Reworking a minibinder against thiopurine S-methyltransferase

Our target was thiopurine S-methyltransferase from Fodinibius, with this sequence: MELSYWQSRWKKDNTGWHMETVYPPLPKLWSHLSIDKNSRVLVPLCGKSRDMGWFLEQGHAVTGIETSTKAINELKEKYSGEFTKEQSHGFTIYTTDRLRLWQGDFLKLPSQQIESPAIIYDKAAIVALPPAMRKEYAQKVLELCNPETQILLQTFEYEQGEMNGPPFSVKEKEIRKLFGNSFSLNLLHEQPKFKELKKFQQRGLSSYLTEKIFLLTPP

The minibinder started out as: QLSVDERLDAVEELFADPIRRLDRVERSGGNGAERDAVKLEILELARRFGNLMDELDEEAAQQ

Every structure here was computed, and every statement about binding was inferred from those predictions, with nothing measured.

The first step made two replacements in the binder, I19V in helix 1 and I42N in helix 2. Both isoleucines had rested on the target's P130, and I42 also on M133. The predicted interface after this pair was plausibly far less stable, so the starting design remained the parent, the one on which the next step was built. The new residues kept the same neighbours, although the binder's E12 lost its links to the target's P166 and K199. A polar asparagine probably suited a patch of proline and methionine poorly, but its effect was not separated from the valine's.

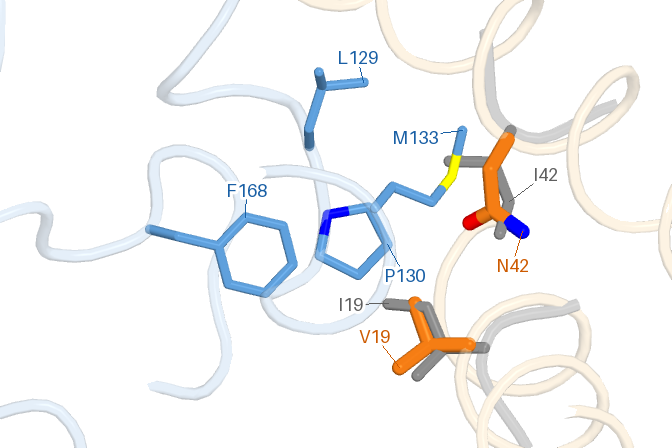
I42N and I19V are shown by the target's P130 and M133, with old side chains in gray, new ones in orange and target residues in blue. Only one of the repeated predictions is pictured each time, with dashes for its possible hydrogen bonds; the text goes by what most predictions agree on, which may be fewer bonds.

Next came R47S, in helix 2. The arginine had lain against the target's G47 and S68 and formed a salt bridge with E66. Under this replacement, the predicted affinity moved upward, and the variant became the parent. The serine hydrogen-bonded to E66 and touched the target's L45. My inference is that a small hydroxyl satisfied the glutamate without the cost of fitting in a long, flexible chain.

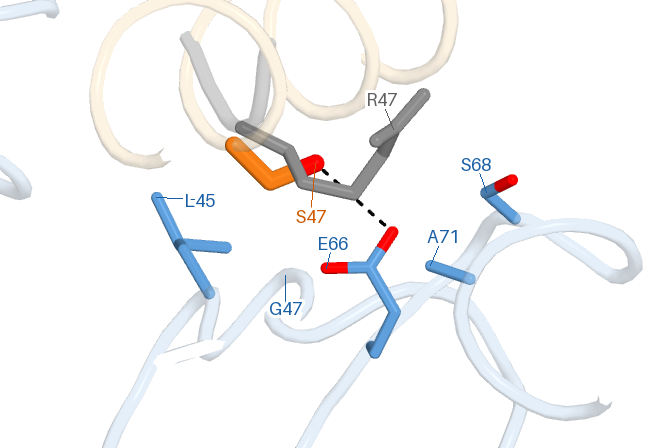
R47S is shown among the target's L45, G47, E66 and S68.

Then S47K replaced that serine, together with F49L, where the phenylalanine had sat on the target's A128, P166 and P167. In the prediction, the pair appeared to compromise binding severely, and it was dropped. The lysine reached the target's G47 and E66 but lacked the hydrogen bond and the L45 contact, while the leucine kept the ring's partners. A long chain back at 47, a smaller surface against the prolines, or both could have been responsible.

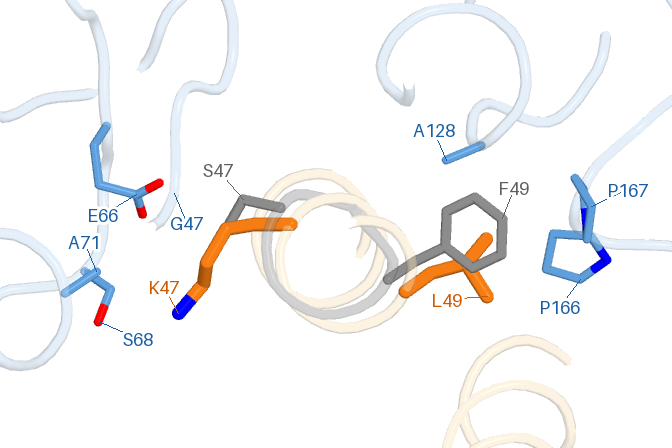
F49L and S47K are shown with the target's G47, E66, A128, P166 and P167.

The following step combined I19A with D57W. The isoleucine had touched the target's P130, and the aspartate, late in helix 2, had met P24 and formed salt bridges with R50 and K123. The modelled interaction was essentially undisturbed, and the parent stayed. The alanine made no lasting contact, whereas the tryptophan spread across the target's Y23, K123, A124, Q154 and F156 and hydrogen-bonded to E211. Either a gain offset a loss, or neither change mattered much.

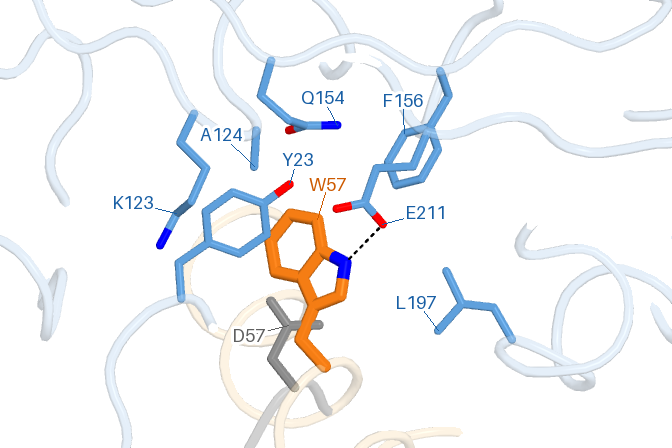
D57W is shown with the target's Y23, K123, F156 and E211.

D57I then changed the same aspartate, alongside K39W in helix 2. The lysine had lain along the target's L107 and M133 and paired with E136. The computed verdict on this variant was an impaired binder, and it was set aside. The tryptophan kept those neighbours but could not form the salt bridge, and the isoleucine only grazed the target's L197 and E211. Bulk at 39 or the combined loss of charge pairs may have been the cost.

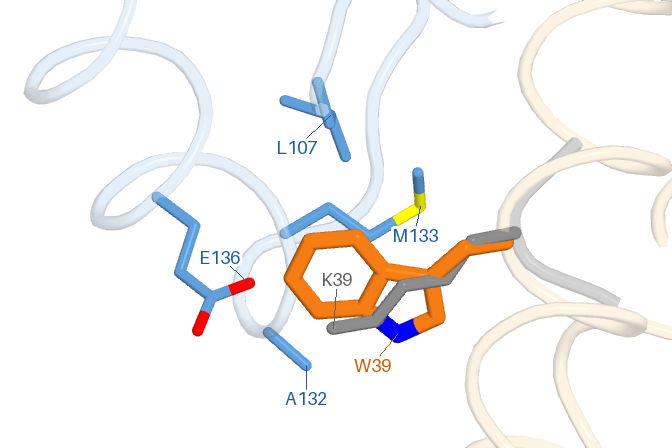
K39W is shown beside the target's L107, M133 and E136.

Next were I19D, at the contact with the target's P130, and D54F in helix 2. That aspartate had touched the target's R50 and paired with K123, while lying near the like charge of the target's D51. The variant's predicted grip loosened greatly, and neither replacement was kept. The new aspartate still faced P130, and the phenylalanine lay against the target's K48, S49 and A124. A charge on a nonpolar spot and a ring in a charged one were both plausible mismatches.

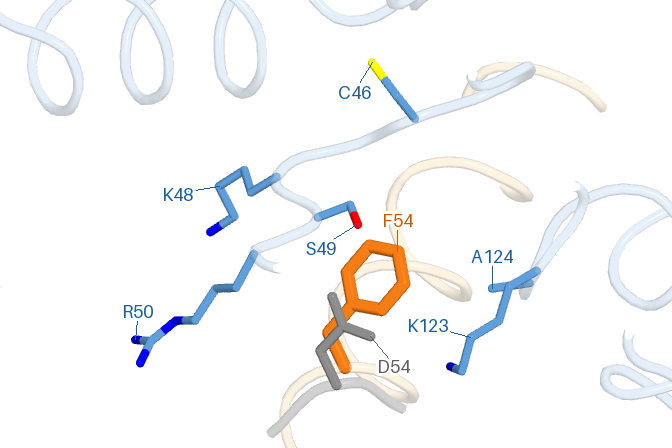
D54F is shown among the target's K48, S49, R50, K123 and A124.

Another step paired D5E with D57S. D5, early in helix 1, had touched the target's K199, and D57 still had its salt bridges to R50 and K123. The modelled interface afterwards was plausibly as stable as before, and the parent was retained. The glutamate stayed on K199, while the serine merely brushed the target's P24 and R50. This suggested that the salt bridges from 57 were dispensable, as exposed ones often are when water competes for the charges.

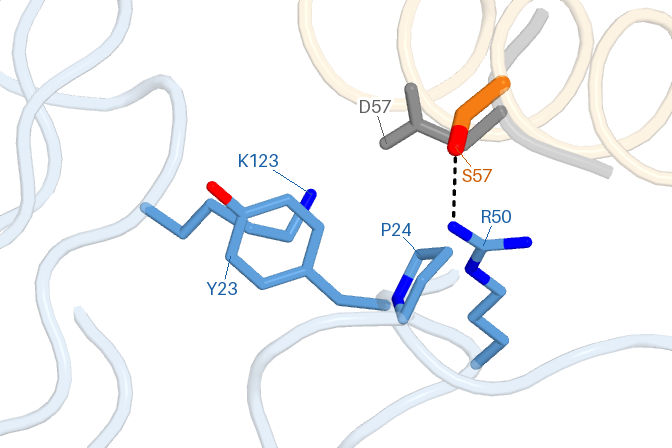
D57S is shown near the target's P24, R50 and K123.

L40V and A61R followed, both in helix 2. The leucine had rested on the target's T67 and D105, and the alanine had no regular partner. Under these replacements, the computed affinity did not appreciably move, so neither went forward. The valine kept D105 but let go of T67, and the arginine reached the target's P24. A smaller nonpolar residue seemed adequate at 40, at least in this pairing.

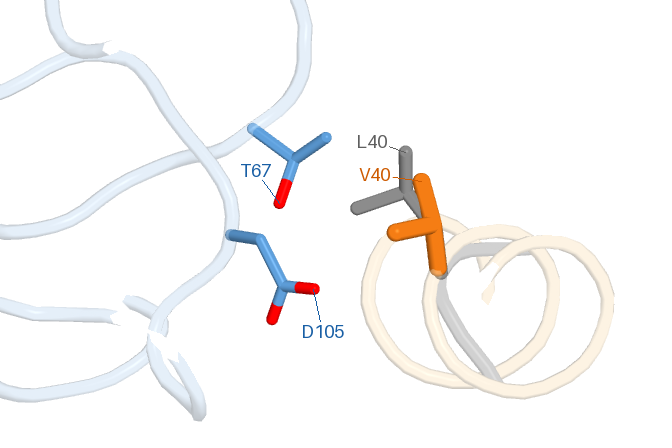
L40V is shown with the target's T67 and D105.

D57Q then came alone, replacing the aspartate that met the target's P24, R50 and K123. By the prediction, it appeared to be neutral, and the parent stood. The glutamine hydrogen-bonded to the target's E211, and the binder's L56 and A60 picked up the target's F200 and E196, respectively. With no second replacement to confuse matters, this was clearer evidence that 57 did not need a charge.

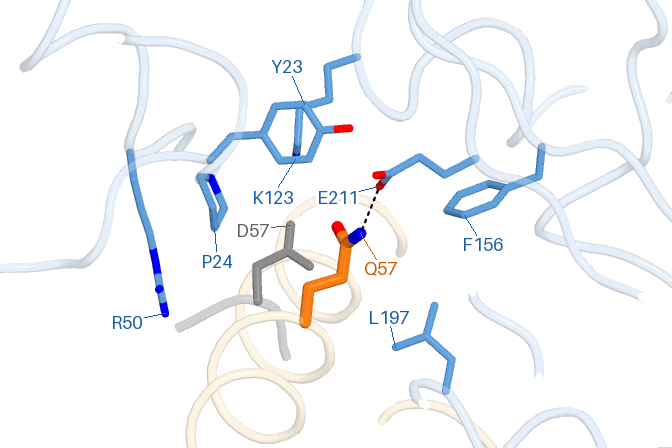
D57Q is shown with the target's P24, R50, K123 and E211.

The next step joined K39I to E58V. The lysine had engaged the target's L107, M133 and E136, and the glutamate, late in helix 2, had hydrogen-bonded to T21. These changes left the predicted interaction largely undisturbed and were not adopted. The isoleucine held on to L107 and M133, and the valine touched the target's R50. The binder's R35 took over the pairing with E136, but it had also done so with tryptophan at 39, so side-chain size may better explain the difference between those steps.

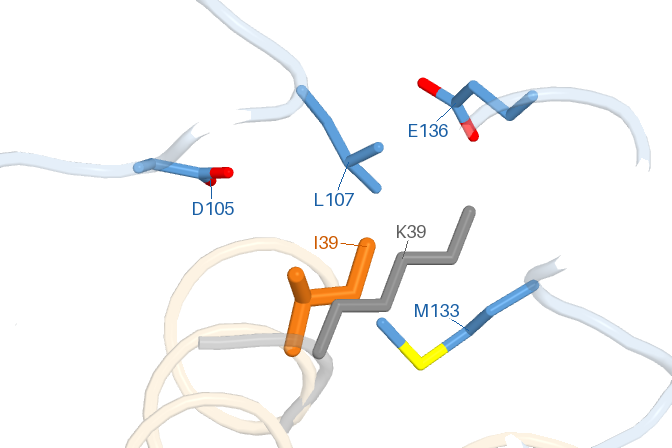
K39I is shown beside the target's L107, M133 and E136.

Then came D36G and E58D. D36, in helix 2, had formed a salt bridge with the target's K108, and E58 had its hydrogen bond to T21. The modelled verdict was a roughly equivalent binder, which left the parent in place. The glycine had no consistent contact, while the new aspartate touched T21 and paired with the target's R50. One salt bridge may have made up for the other, or both may have been worth little.

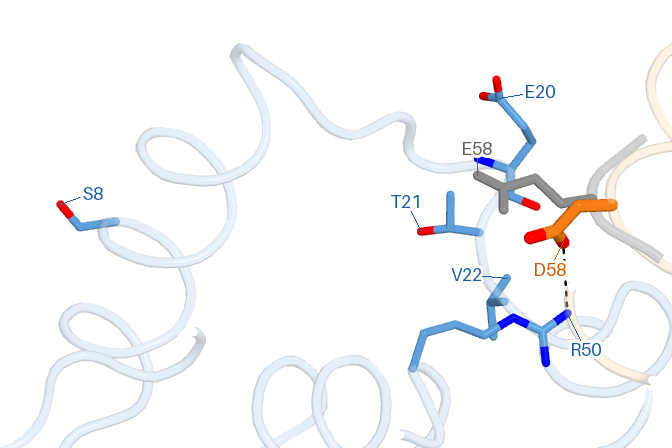
E58D is shown near the target's T21 and R50.

F15H and E58Q were tried together next. The phenylalanine, in helix 1, had leaned on the target's P166, and the glutamate on T21. This variant's computed grip loosened, and it was discarded. The histidine still met P166, and the glutamine hydrogen-bonded to the target's R50 instead of T21. Since 58 had tolerated other changes, I would suspect the more polar ring at 15, though the pair could not prove it.

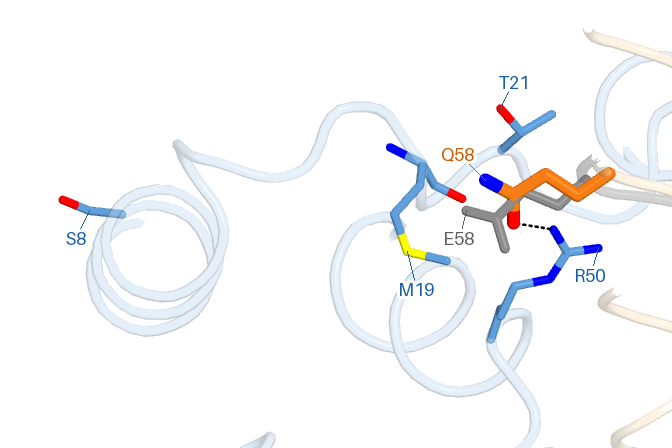
E58Q is shown with the target's M19, T21 and R50.

F15E changed that same contact with the target's P166, while L40A shortened the leucine lying on T67 and D105. After these replacements, the predicted interface was plausibly much less stable, and the parent was unchanged. The glutamate remained against P166, the alanine lost steady contact, and the binder's L8 came away from the target's K199. Pressing a carboxylate onto a proline was probably costly, and the missing leucine may have added to that.

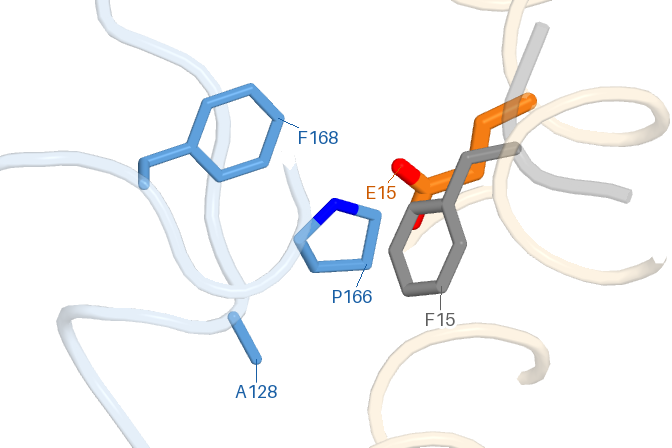
F15E is shown by the target's A128, P166 and F168.

E44G, on its own, removed a helix 2 side chain that had only skimmed the target's S68. Under this replacement, the expected affinity stayed about level, and it was not carried forward. The glycine made just a glancing contact with the target's T67, so the glutamate had apparently contributed little.

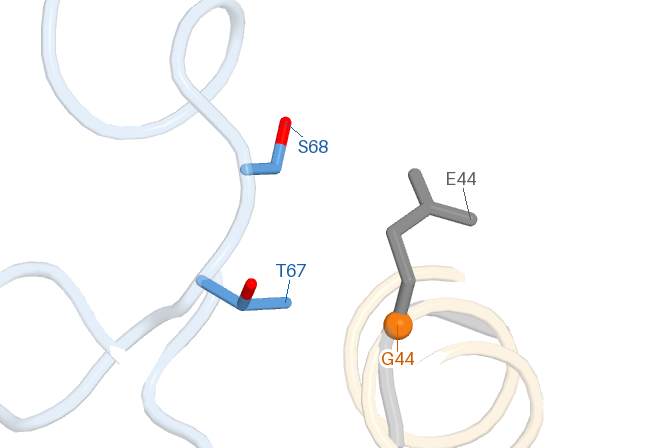
E44G is shown near the target's T67 and S68.

F15M then came with N51D. The phenylalanine had rested on the target's P166, and the asparagine, in helix 2, had touched G47 and K48 and hydrogen-bonded to the K48 backbone. In the model, the pair appeared to boost binding, and both replacements entered the parent. The methionine reached the target's F168 as well as P166, and the aspartate kept the asparagine's contacts. The binder's E12 traded a salt bridge with the target's R203 for a hydrogen bond to N164. A flexible nonpolar chain may have fitted better at 15, and a negative charge may have suited the nearby K48, but neither change was tested alone.

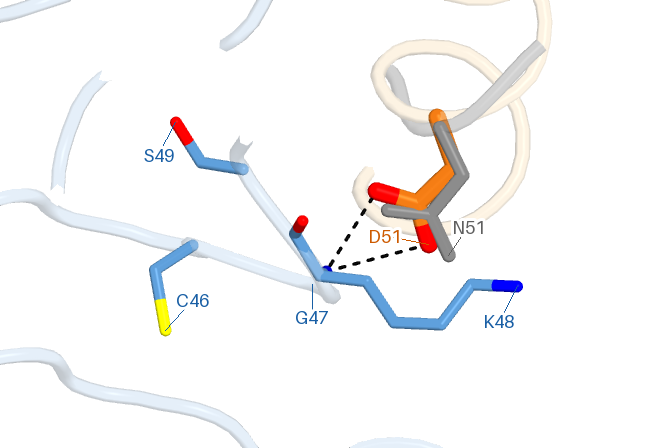
N51D is shown with the target's G47, K48 and S49.

On this parent, E26R was combined with E44G. E26, in helix 1, had no persistent contact, and E44 now lay against the target's T67. The computed interaction was much the same with these replacements, and neither was retained. The arginine found the target's A132, while the glycine scarcely met T67. Both positions seemed peripheral.

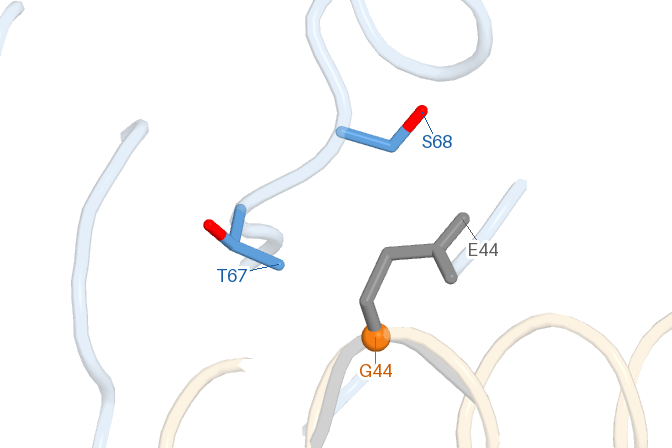
E44G is shown beside the target's T67 and S68.

Next, D5S changed the aspartate touching the target's K199, and L56Y changed a helix 2 leucine that had just grazed L197. The predicted verdict was a comparable binder, so the parent stayed. The tyrosine settled on L197 and K199, but the serine nearly lost K199 and the binder's M53 left the target's F156. Contact seemed to have been redistributed with no net benefit.

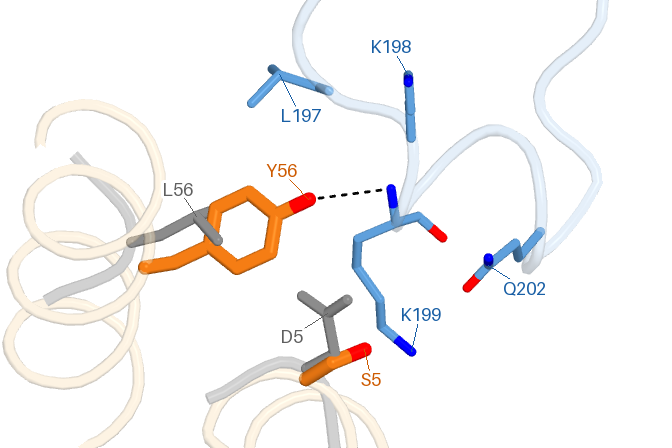
L56Y and D5S are shown with the target's L197 and K199.

D51T then replaced the binder's aspartate that sat on the target's G47 and K48 and bonded to the K48 backbone. The modelled grip neither tightened nor loosened appreciably, and the aspartate was kept. The threonine lost G47 but preserved the backbone hydrogen bond. A charge at 51 therefore seemed unnecessary, which pointed, only indirectly, to the methionine at 15 as the source of the earlier gain.

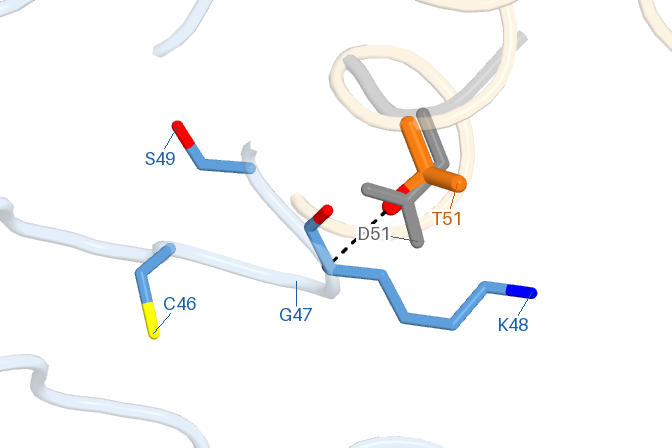
D51T is shown with the target's G47, K48 and S49.

The best design overall carried R47S, F15M and N51D. It was predicted to bind far better than the starting design, and its interface was modelled with confidence. Its sequence was: QLSVDERLDAVEELMADPIRRLDRVERSGGNGAERDAVKLEILELASRFGDLMDELDEEAAQQ

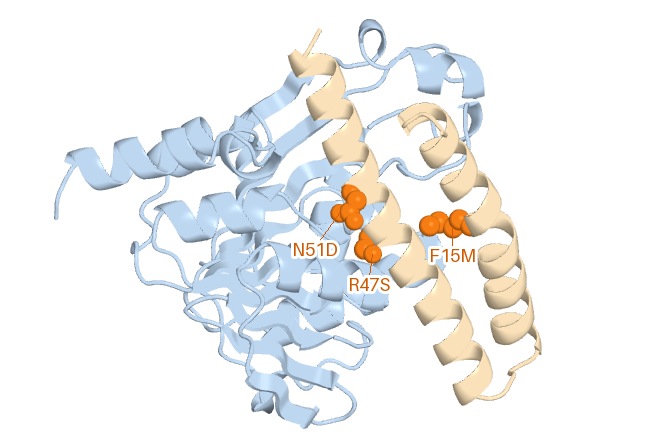
The whole final complex is shown with the target in pale blue, the binder in pale orange and the side chains changed by F15M, R47S and N51D as orange spheres.

So what did this target want from a binder? The predictions favored nonpolar side chains over its nonpolar patches. The binder's M15 and F49 covered the region of the target's A128, P166, P167 and F168, while the binder's I19, L22, I42 and L43 covered the target's L45, L107, P130 and M133. Beside these, the predictions favored short hydrogen-bonding residues: serine at 47 facing the target's E66, the one gain traced to a single replacement, and aspartate or threonine at 51 facing the K48 backbone. They also supported keeping the aspartate at 54, near the target's R50 and K123, and lysine or isoleucine at 39.

The things to avoid, each seen only in a paired step, were polar or charged residues at 15 and 42, a negative charge at 19, large aromatics at 39 and 54, and lysine at 47 with leucine at 49. Binder positions 5, 26, 36, 44, 56, 57, 58 and 61 tolerated change, but new contacts there brought no clear gain in predicted binding.